A histidine on one strand of RimM, an actinomycete ribosome maturation factor, lay among the aromatic side chains of a 117-residue nanobody. Nearby, the target offered methionines, prolines and a glutamate-bearing loop. All structures and binding effects described here came from computational prediction, not laboratory measurement.

Target sequence: MRLAVATIASAVGLKGHVRLKVATDDPAARFVPGALLLTDDGELTVADVRSDGKSWQVAFKGHEDRTAAEALRDVRLYIETDNEDAYEDEFFYHELLGLPVVDTAGRELGSVKRIQAMPGHDLIIVETARGEVMVPFVSELVPEVTQSGVVVDPPRGLFDDDAEEVRP

Starting nanobody: QWQLVESGGGLVQAGGSLRLSCTASGFTISTYAMGWYRQTAGNEREWVAFIFVNGQTIYADSVKGRFTISRDNAKNTVYLQMNSLKPEDTAVYYCAALDLTTASASWGQGTPVTVSS

This is the structural model for those sequences.
Amino acid sequence: MRLAVATIASAVGLKGHVRLKVATDDPAARFVPGALLLTDDGELTVADVRSDGKSWQVAFKGHEDRTAAEALRDVRLYIETDNEDAYEDEFFYHELLGLPVVDTAGRELGSVKRIQAMPGHDLIIVETARGEVMVPFVSELVPEVTQSGVVVDPPRGLFDDDAEEVRP
Amino acid sequence: QWQLVESGGGLVQAGGSLRLSCTASGFTISTYAMGWYRQTAGNEREWVAFIFVNGQTIYADSVKGRFTISRDNAKNTVYLQMNSLKPEDTAVYYCAALDLTTASASWGQGTPVTVSS
Repeated sequence: MRLAVATIASAVGLKGHVRLKVATDDPAARFVPGALLLTDDGELTVADVRSDGKSWQVAFKGHEDRTAAEALRDVRLYIETDNEDAYEDEFFYHELLGLPVVDTAGRELGSVKRIQAMPGHDLIIVETARGEVMVPFVSELVPEVTQSGVVVDPPRGLFDDDAEEVRP
Repeated sequence: QWQLVESGGGLVQAGGSLRLSCTASGFTISTYAMGWYRQTAGNEREWVAFIFVNGQTIYADSVKGRFTISRDNAKNTVYLQMNSLKPEDTAVYYCAALDLTTASASWGQGTPVTVSS
């Protein structure tokens, strides 16, 4: 499971710093020199951090001039976890309730109604036009969680055709 | 009374294979998502693999390419074929039936697997 922690915004200065649009509740724990952050295309390692507690500016190893920093604009930063409870460290349950649920193609499937604990992982209860659909909160089915929505990669038929769920 | 009974666990050397079985009684597995989970001492249970009603499968990253989940609805049985076993695969393995309409699971009692180096 990837959890979004920030998006890279504008380059700042000439030494590769970028301003972050922070998405984590604890940026001081995530944005430290040497931290490894994942991107859609690979990974970035934090080289330097400047912050006053509200504004976060970060330079990454290998991207330490302004041209390199500008190439990172709009890159989303994630942490990777196999721990299905790690989203609780980044988000409160109430912050997930009501968020849109979309598939990997961006198709809207419904919204988060609640999250139910069970041994081994949680379940996302998704309110859809056809009723409730339960999705195991595991990284293979929930590749991405942000403060604006939840991306799922469900088995075929889970959201589209309840008849396939009950077919003998 | 719904029951799930796991079997096939044991001691195996690293690089070896085991096949776990999970037989259901009191209900029919064909209408449930079925899963394998594992648990080591002092840690929380983790999921290993799911097989959905439509036959699609997913795997935890740590077992992809080495483990295969399957079902035989006629025998009311789910299998976990474990190949290229590593010492870190040592755990108690649990079978579960997932009721996606009630957000609940039925669990087996577990079968221990030990992979020696």

Numbering is sequential along each chain and follows no antibody scheme. The histidine was target H121, met by binder Y37, W47 and F50. Each step altered the parent sequence, the best design up to that point.

## Step 1: Positions 50 and 58

CDR2 received F to Y at position 50 and I to P at position 58. F50 had rested against target H121, P136 and V138, and I58 against target E140 and L141. The variant was predicted to bind less readily and was dropped. It could not be placed reliably on the target; a buried hydroxyl or a backbone strained by proline might have been responsible.

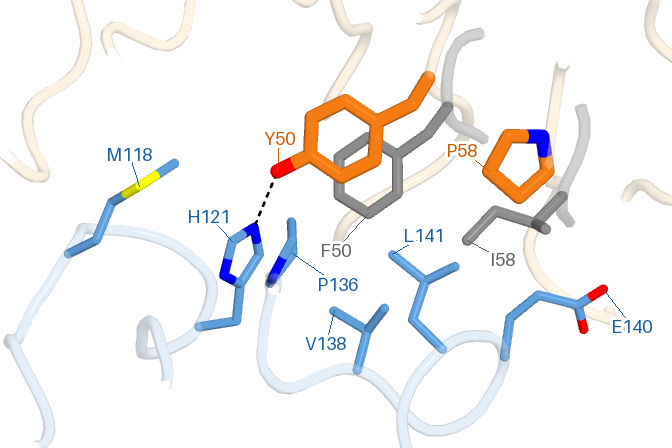
F to Y at position 50 and I to P at position 58 near target H121, P136 and E140, with old side chains gray, new ones orange and target residues blue. Here and below, any dashes link polar atoms that lie close in one sampled model; the text follows the consensus of the predictions, so the two can differ.

## Step 2: Positions 50, 52, 101 and 105

This step combined F to R at position 50, F to L at 52, T to L at 101 and A to I at 105. In CDR2, F50 had met the target's H121 patch and F52 its L141 and P155; the CDR3 residues had only grazed target M134 and M118. The changes made for a far worse predicted binder, with no dependable placement. Losing both rings, and putting a charge against a largely nonpolar patch, were plausible causes.

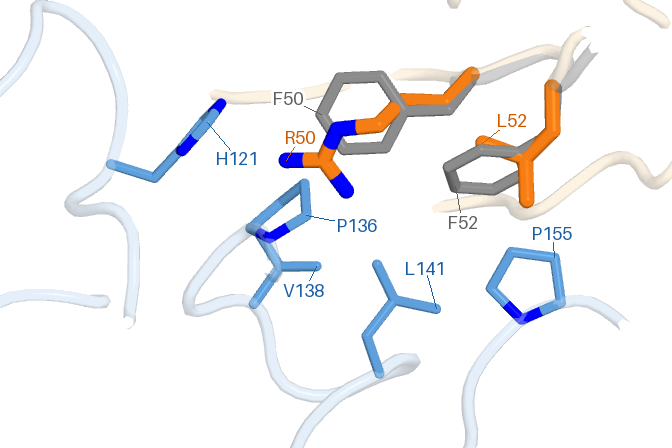
F to R at position 50 and F to L at position 52, overlaid on the parent's pose near target H121, P136 and P155.

## Step 3: Positions 50, 52, 53 and 100

Next came F to W at position 50, F to V at 52, V to I at 53 and L to V at 100. Beyond the phenylalanines' contacts, V53 had touched target E165, and L100 in CDR3 target M134 and P136. The set was predicted to be highly detrimental to binding. No trustworthy complex emerged, though both crowding and lost packing were conceivable.

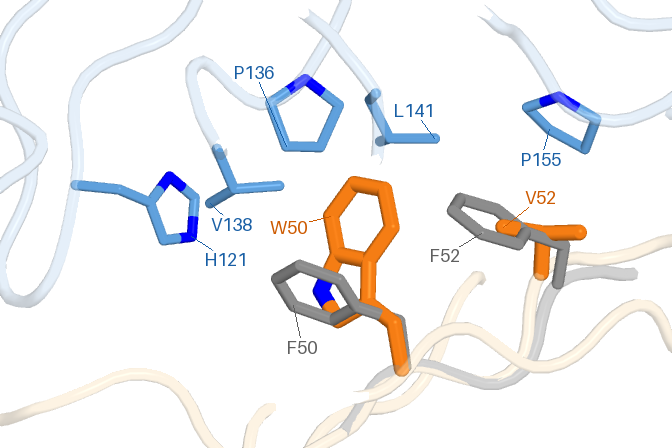
F to W at position 50 and F to V at position 52, overlaid on the parent's pose near target H121, L141 and P155.

## Step 4: Position 104

S to G at position 104 altered a CDR3 residue without lasting target contact. The variant was modelled as about equally effective, and the parent sequence stayed. Glycine found no partner either, which probably explained the tolerance. Elsewhere, binder L98 settled against target M118, while binder V53 left target E165.

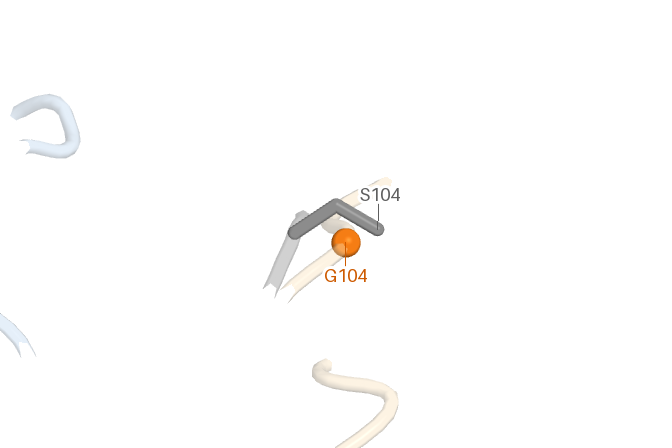
S to G at position 104, with no target residue near enough to draw.

## Step 5: Position 52

F to V at position 52 replaced only the ring lying against target L141 and P155. It sharply reduced predicted binding and left the binder's placement uncertain. Valine was probably too short to cover that nonpolar surface, a loss that could by itself have explained step 3.

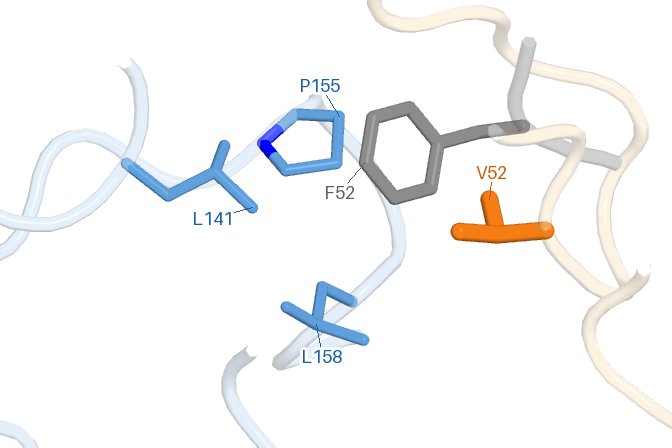
F to V at position 52 beside target L141, P155 and L158.

## Step 6: Positions 52 and 58

F to I at position 52 and I to R at position 58 altered residues that shared target L141 and reached target P155 and E140, respectively. The predicted verdict was far worse, with no reliable arrangement. Any attraction between arginine and target E140 apparently failed to offset the lost nonpolar packing.

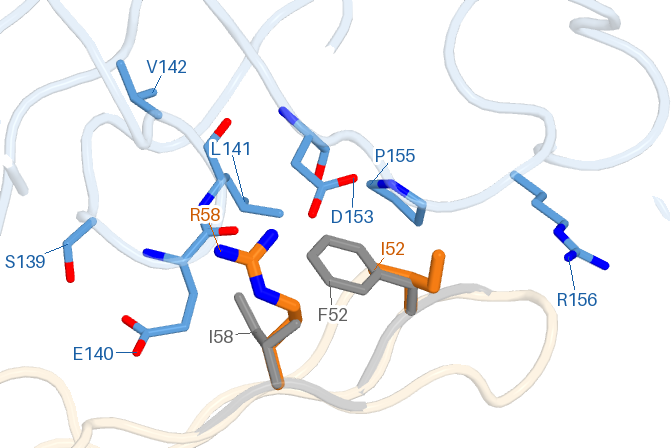
F to I at position 52 and I to R at position 58, overlaid on the parent's pose near target E140, L141 and P155.

## Step 7: Positions 56, 98, 101 and 104

The changes were Q to D at position 56, L to I at 98, T to I at 101 and S to Q at 104. Q56 in CDR2 had touched target P155 and hydrogen-bonded to the target's R156 backbone; the CDR3 residues had at most brushed target M118 or M134. The nanobody was now expected to bind less readily. Without a credible complex, the cause remained unassigned.

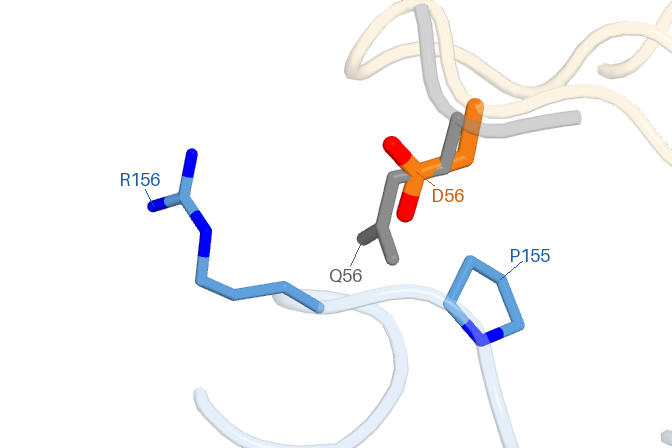
Q to D at position 56 beside target P155 and R156.

## Step 8: Positions 33 and 58

A to L at position 33 accompanied I to L at position 58. A33 in CDR1 had lacked a steady partner, whereas I58 had met target E140 and L141. The pair made for a better predicted binder, which became the parent sequence. L33 reached target P136, plausibly filling a gap beside its nonpolar ring, and L58 kept isoleucine's partners. Binder V53 and K64 lost their packing against the target, while binder D61 drew away from the like-charged target D82.

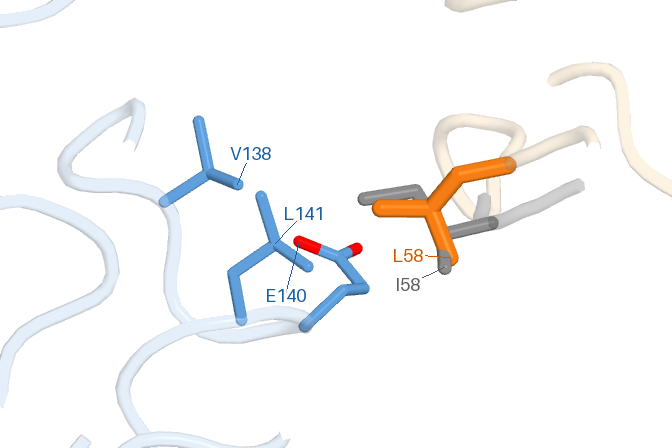
I to L at position 58 beside target V138, E140 and L141.

## Step 9: Position 58

L to I at position 58 restored the original side chain against target E140 and L141. The change was predicted to be roughly neutral, so L58 stayed. Isoleucine kept those contacts; binder K64 formed a salt bridge with target E140, but binder D61 again approached target D82. This reversal pointed to L33 as the source of the preceding gain.

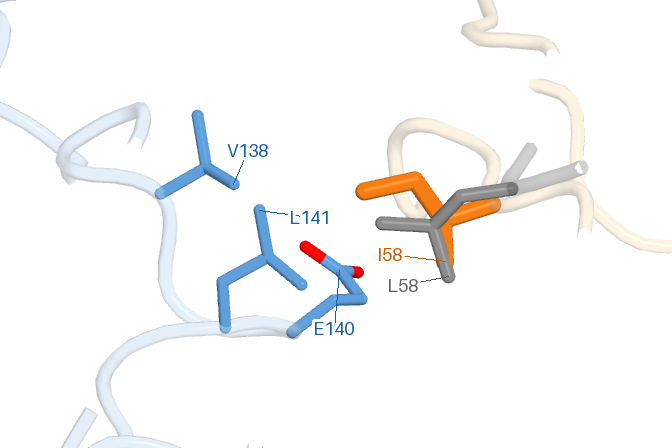
L to I at position 58 beside target V138, E140 and L141.

## Step 10: Position 56

Q to T at position 56 shortened the side chain reaching target P155 and the R156 backbone. The variant was computed to bind about equally well and was not adopted. Threonine still touched the proline but lost the hydrogen bond, suggesting that this bond contributed little.

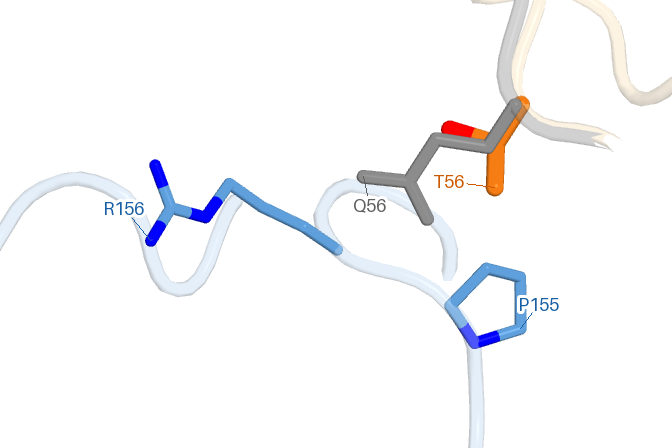
Q to T at position 56 beside target P155 and R156.

## Step 11: Position 103

A to G at position 103 removed a CDR3 methyl group that now lay against target Q116 and I125. This left predicted binding much as it was, and the parent sequence stood. The glycine backbone hydrogen-bonded to target Q116, perhaps compensating for the lost packing.

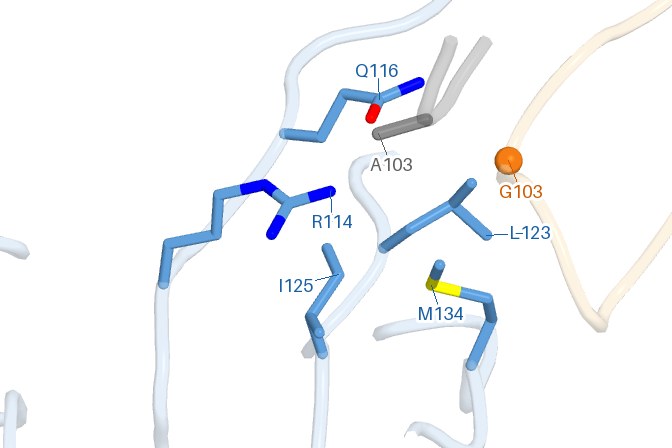
A to G at position 103 near target Q116, L123 and I125.

## Step 12: Positions 52 and 54

F to M at position 52 came with N to Y at position 54. F52 had covered target L141 and P155, and its CDR2 neighbour N54 had hydrogen-bonded to the target's R156 backbone. In a word, the prediction was worse. M52 retained only target P155, and Y54 leaned on target R156 and G157 without that bond. Binder L33 also left target P136. New polar contacts elsewhere apparently did not repay these losses.

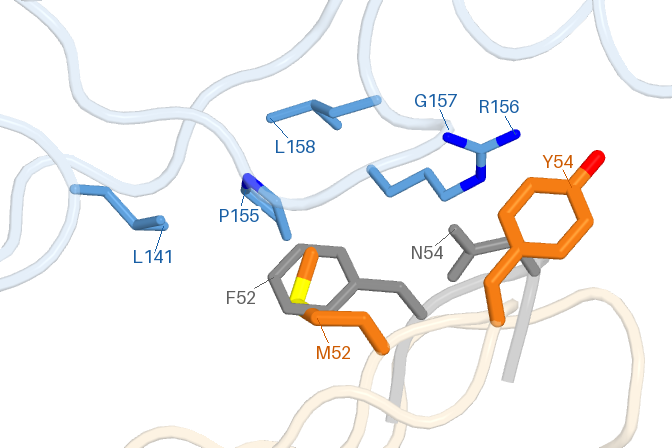
F to M at position 52 and N to Y at position 54 near target L141, P155 and R156.

## Step 13: Position 99

D to S at position 99 removed a charge from a CDR3 residue that only skimmed target M134. The variant was predicted to bind more readily and became the parent sequence. Serine touched the methionine just as lightly, so contacts did not explain the gain. Shedding negative charge near an acidic target might have helped.

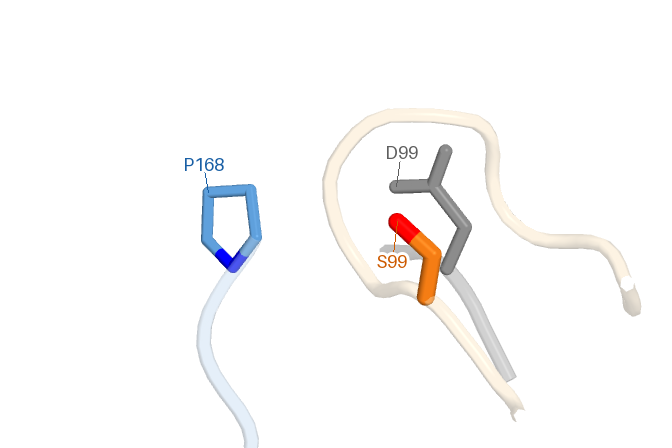
D to S at position 99 with target P168.

## Step 14: Positions 53, 56, 58 and 103

This step joined V to P at position 53, Q to T at 56, L to I at 58 and A to G at 103. On the target, V53 had grazed E165 and V166, Q56 had met P155 and R156, L58 E140 and L141, and A103 Q116 and I125. Together they made for a better predicted binder, and all were carried forward.

P53 had no lasting partner, T56 kept target P155, I58 kept leucine's contacts, and G103 touched the target only faintly. Binder L100 left target E132, reached target L158 and formed a backbone-to-backbone hydrogen bond with target M134. Binder K64 regained its salt bridge, while binder Y37 lost some packing. Subtly repositioned loops might have been responsible. The last three changes had been neutral singly in an earlier parent, but proline was never tested alone, so the credit belonged to the set.

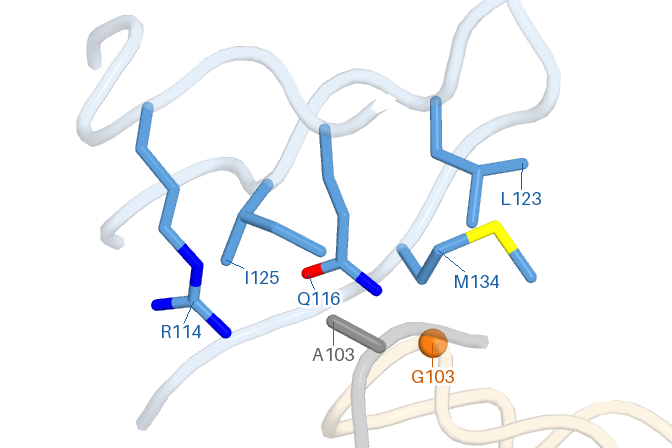
A to G at position 103 near target Q116, I125 and M134.

## Step 15: Positions 27, 52, 56 and 100

The changes were F to W at position 27, F to L at 52, T to I at 56 and L to Y at 100. F27 in CDR1 had lacked steady contact; F52 had met target L141 and P155, T56 target P155, and L100 target M134 and L158. The combination was predicted to be severely detrimental, and its placement was unresolved. Losing F52 was a likely contributor, given step 5, though the others could not be cleared.

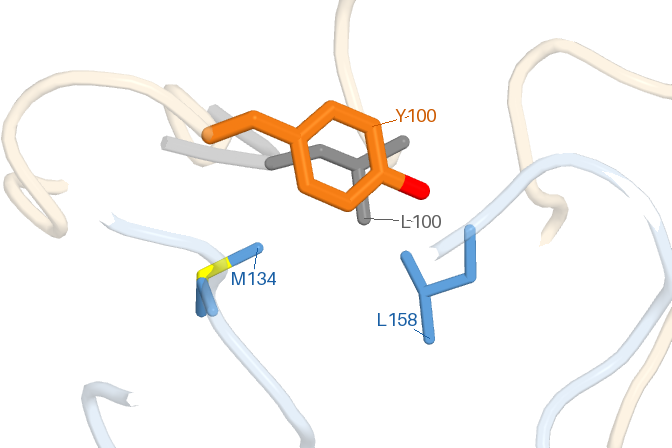
L to Y at position 100 beside target M134 and L158.

## Step 16: Positions 54 and 102

N to W at position 54 was paired with T to L at position 102. N54 had hydrogen-bonded to the target's R156 backbone, and the backbone of T102 in CDR3 to target R114. The variant was modelled as a weaker binder and set aside. W54 kept its bond and added contact with target P155, G157 and L158, but L102 lost the bond to target R114. Binder I58 and K64 also left target E140, and binder L100 left target L158, suggesting that the added bulk displaced existing contacts.

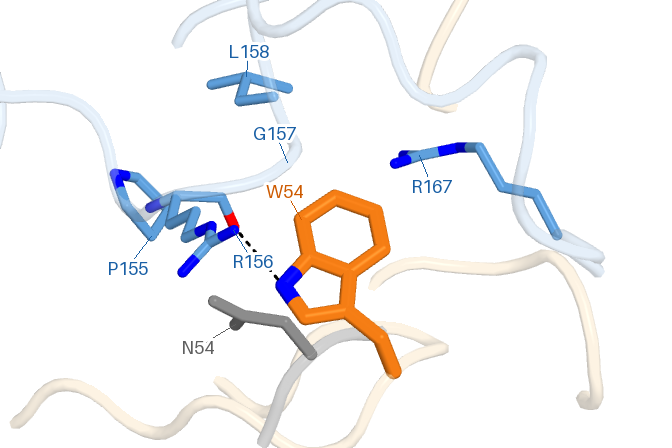
N to W at position 54 near target P155, R156 and L158.

## The resulting design

The best design came from step 14 and was predicted to bind far better than the starting nanobody. It differed by L33, P53, T56, S99 and G103, position 58 having returned to isoleucine.

Final sequence: QWQLVESGGGLVQAGGSLRLSCTASGFTISTYLMGWYRQTAGNEREWVAFIFPNGTTIYADSVKGRFTISRDNAKNTVYLQMNSLKPEDTAVYYCAALSLTTGSASWGQGTPVTVSS

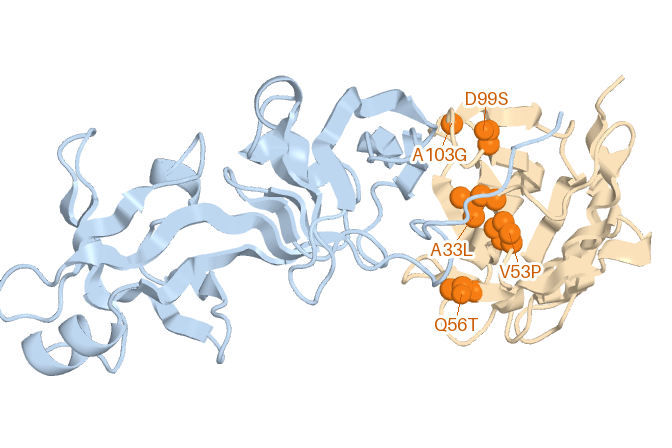
The whole final complex, with the target pale blue, the binder pale orange and side chains that differ from the start as orange spheres.

The predictions favored a largely nonpolar face with an aromatic centre. Binder Y37, W47 and F50 surrounded target H121, although none was varied alone. The clearest preferences were phenylalanine at position 52, against target L141 and P155, and leucine at 33, against target P136. Position 58 accepted isoleucine or leucine, 56 glutamine or threonine, and 103 alanine or glycine, while serine outperformed aspartate at 99.

Binder L98, A105 and W107 covered target M118. Polar links ran from binder N54 to the target's R156 backbone, from binder K64 to target E140, and from the CDR3 backbone to target M134 and R114. The predictions disfavored every variant that replaced F50 or F52 and, with the same caution about combined changes, those placing large rings at 54 or proline or arginine at 58.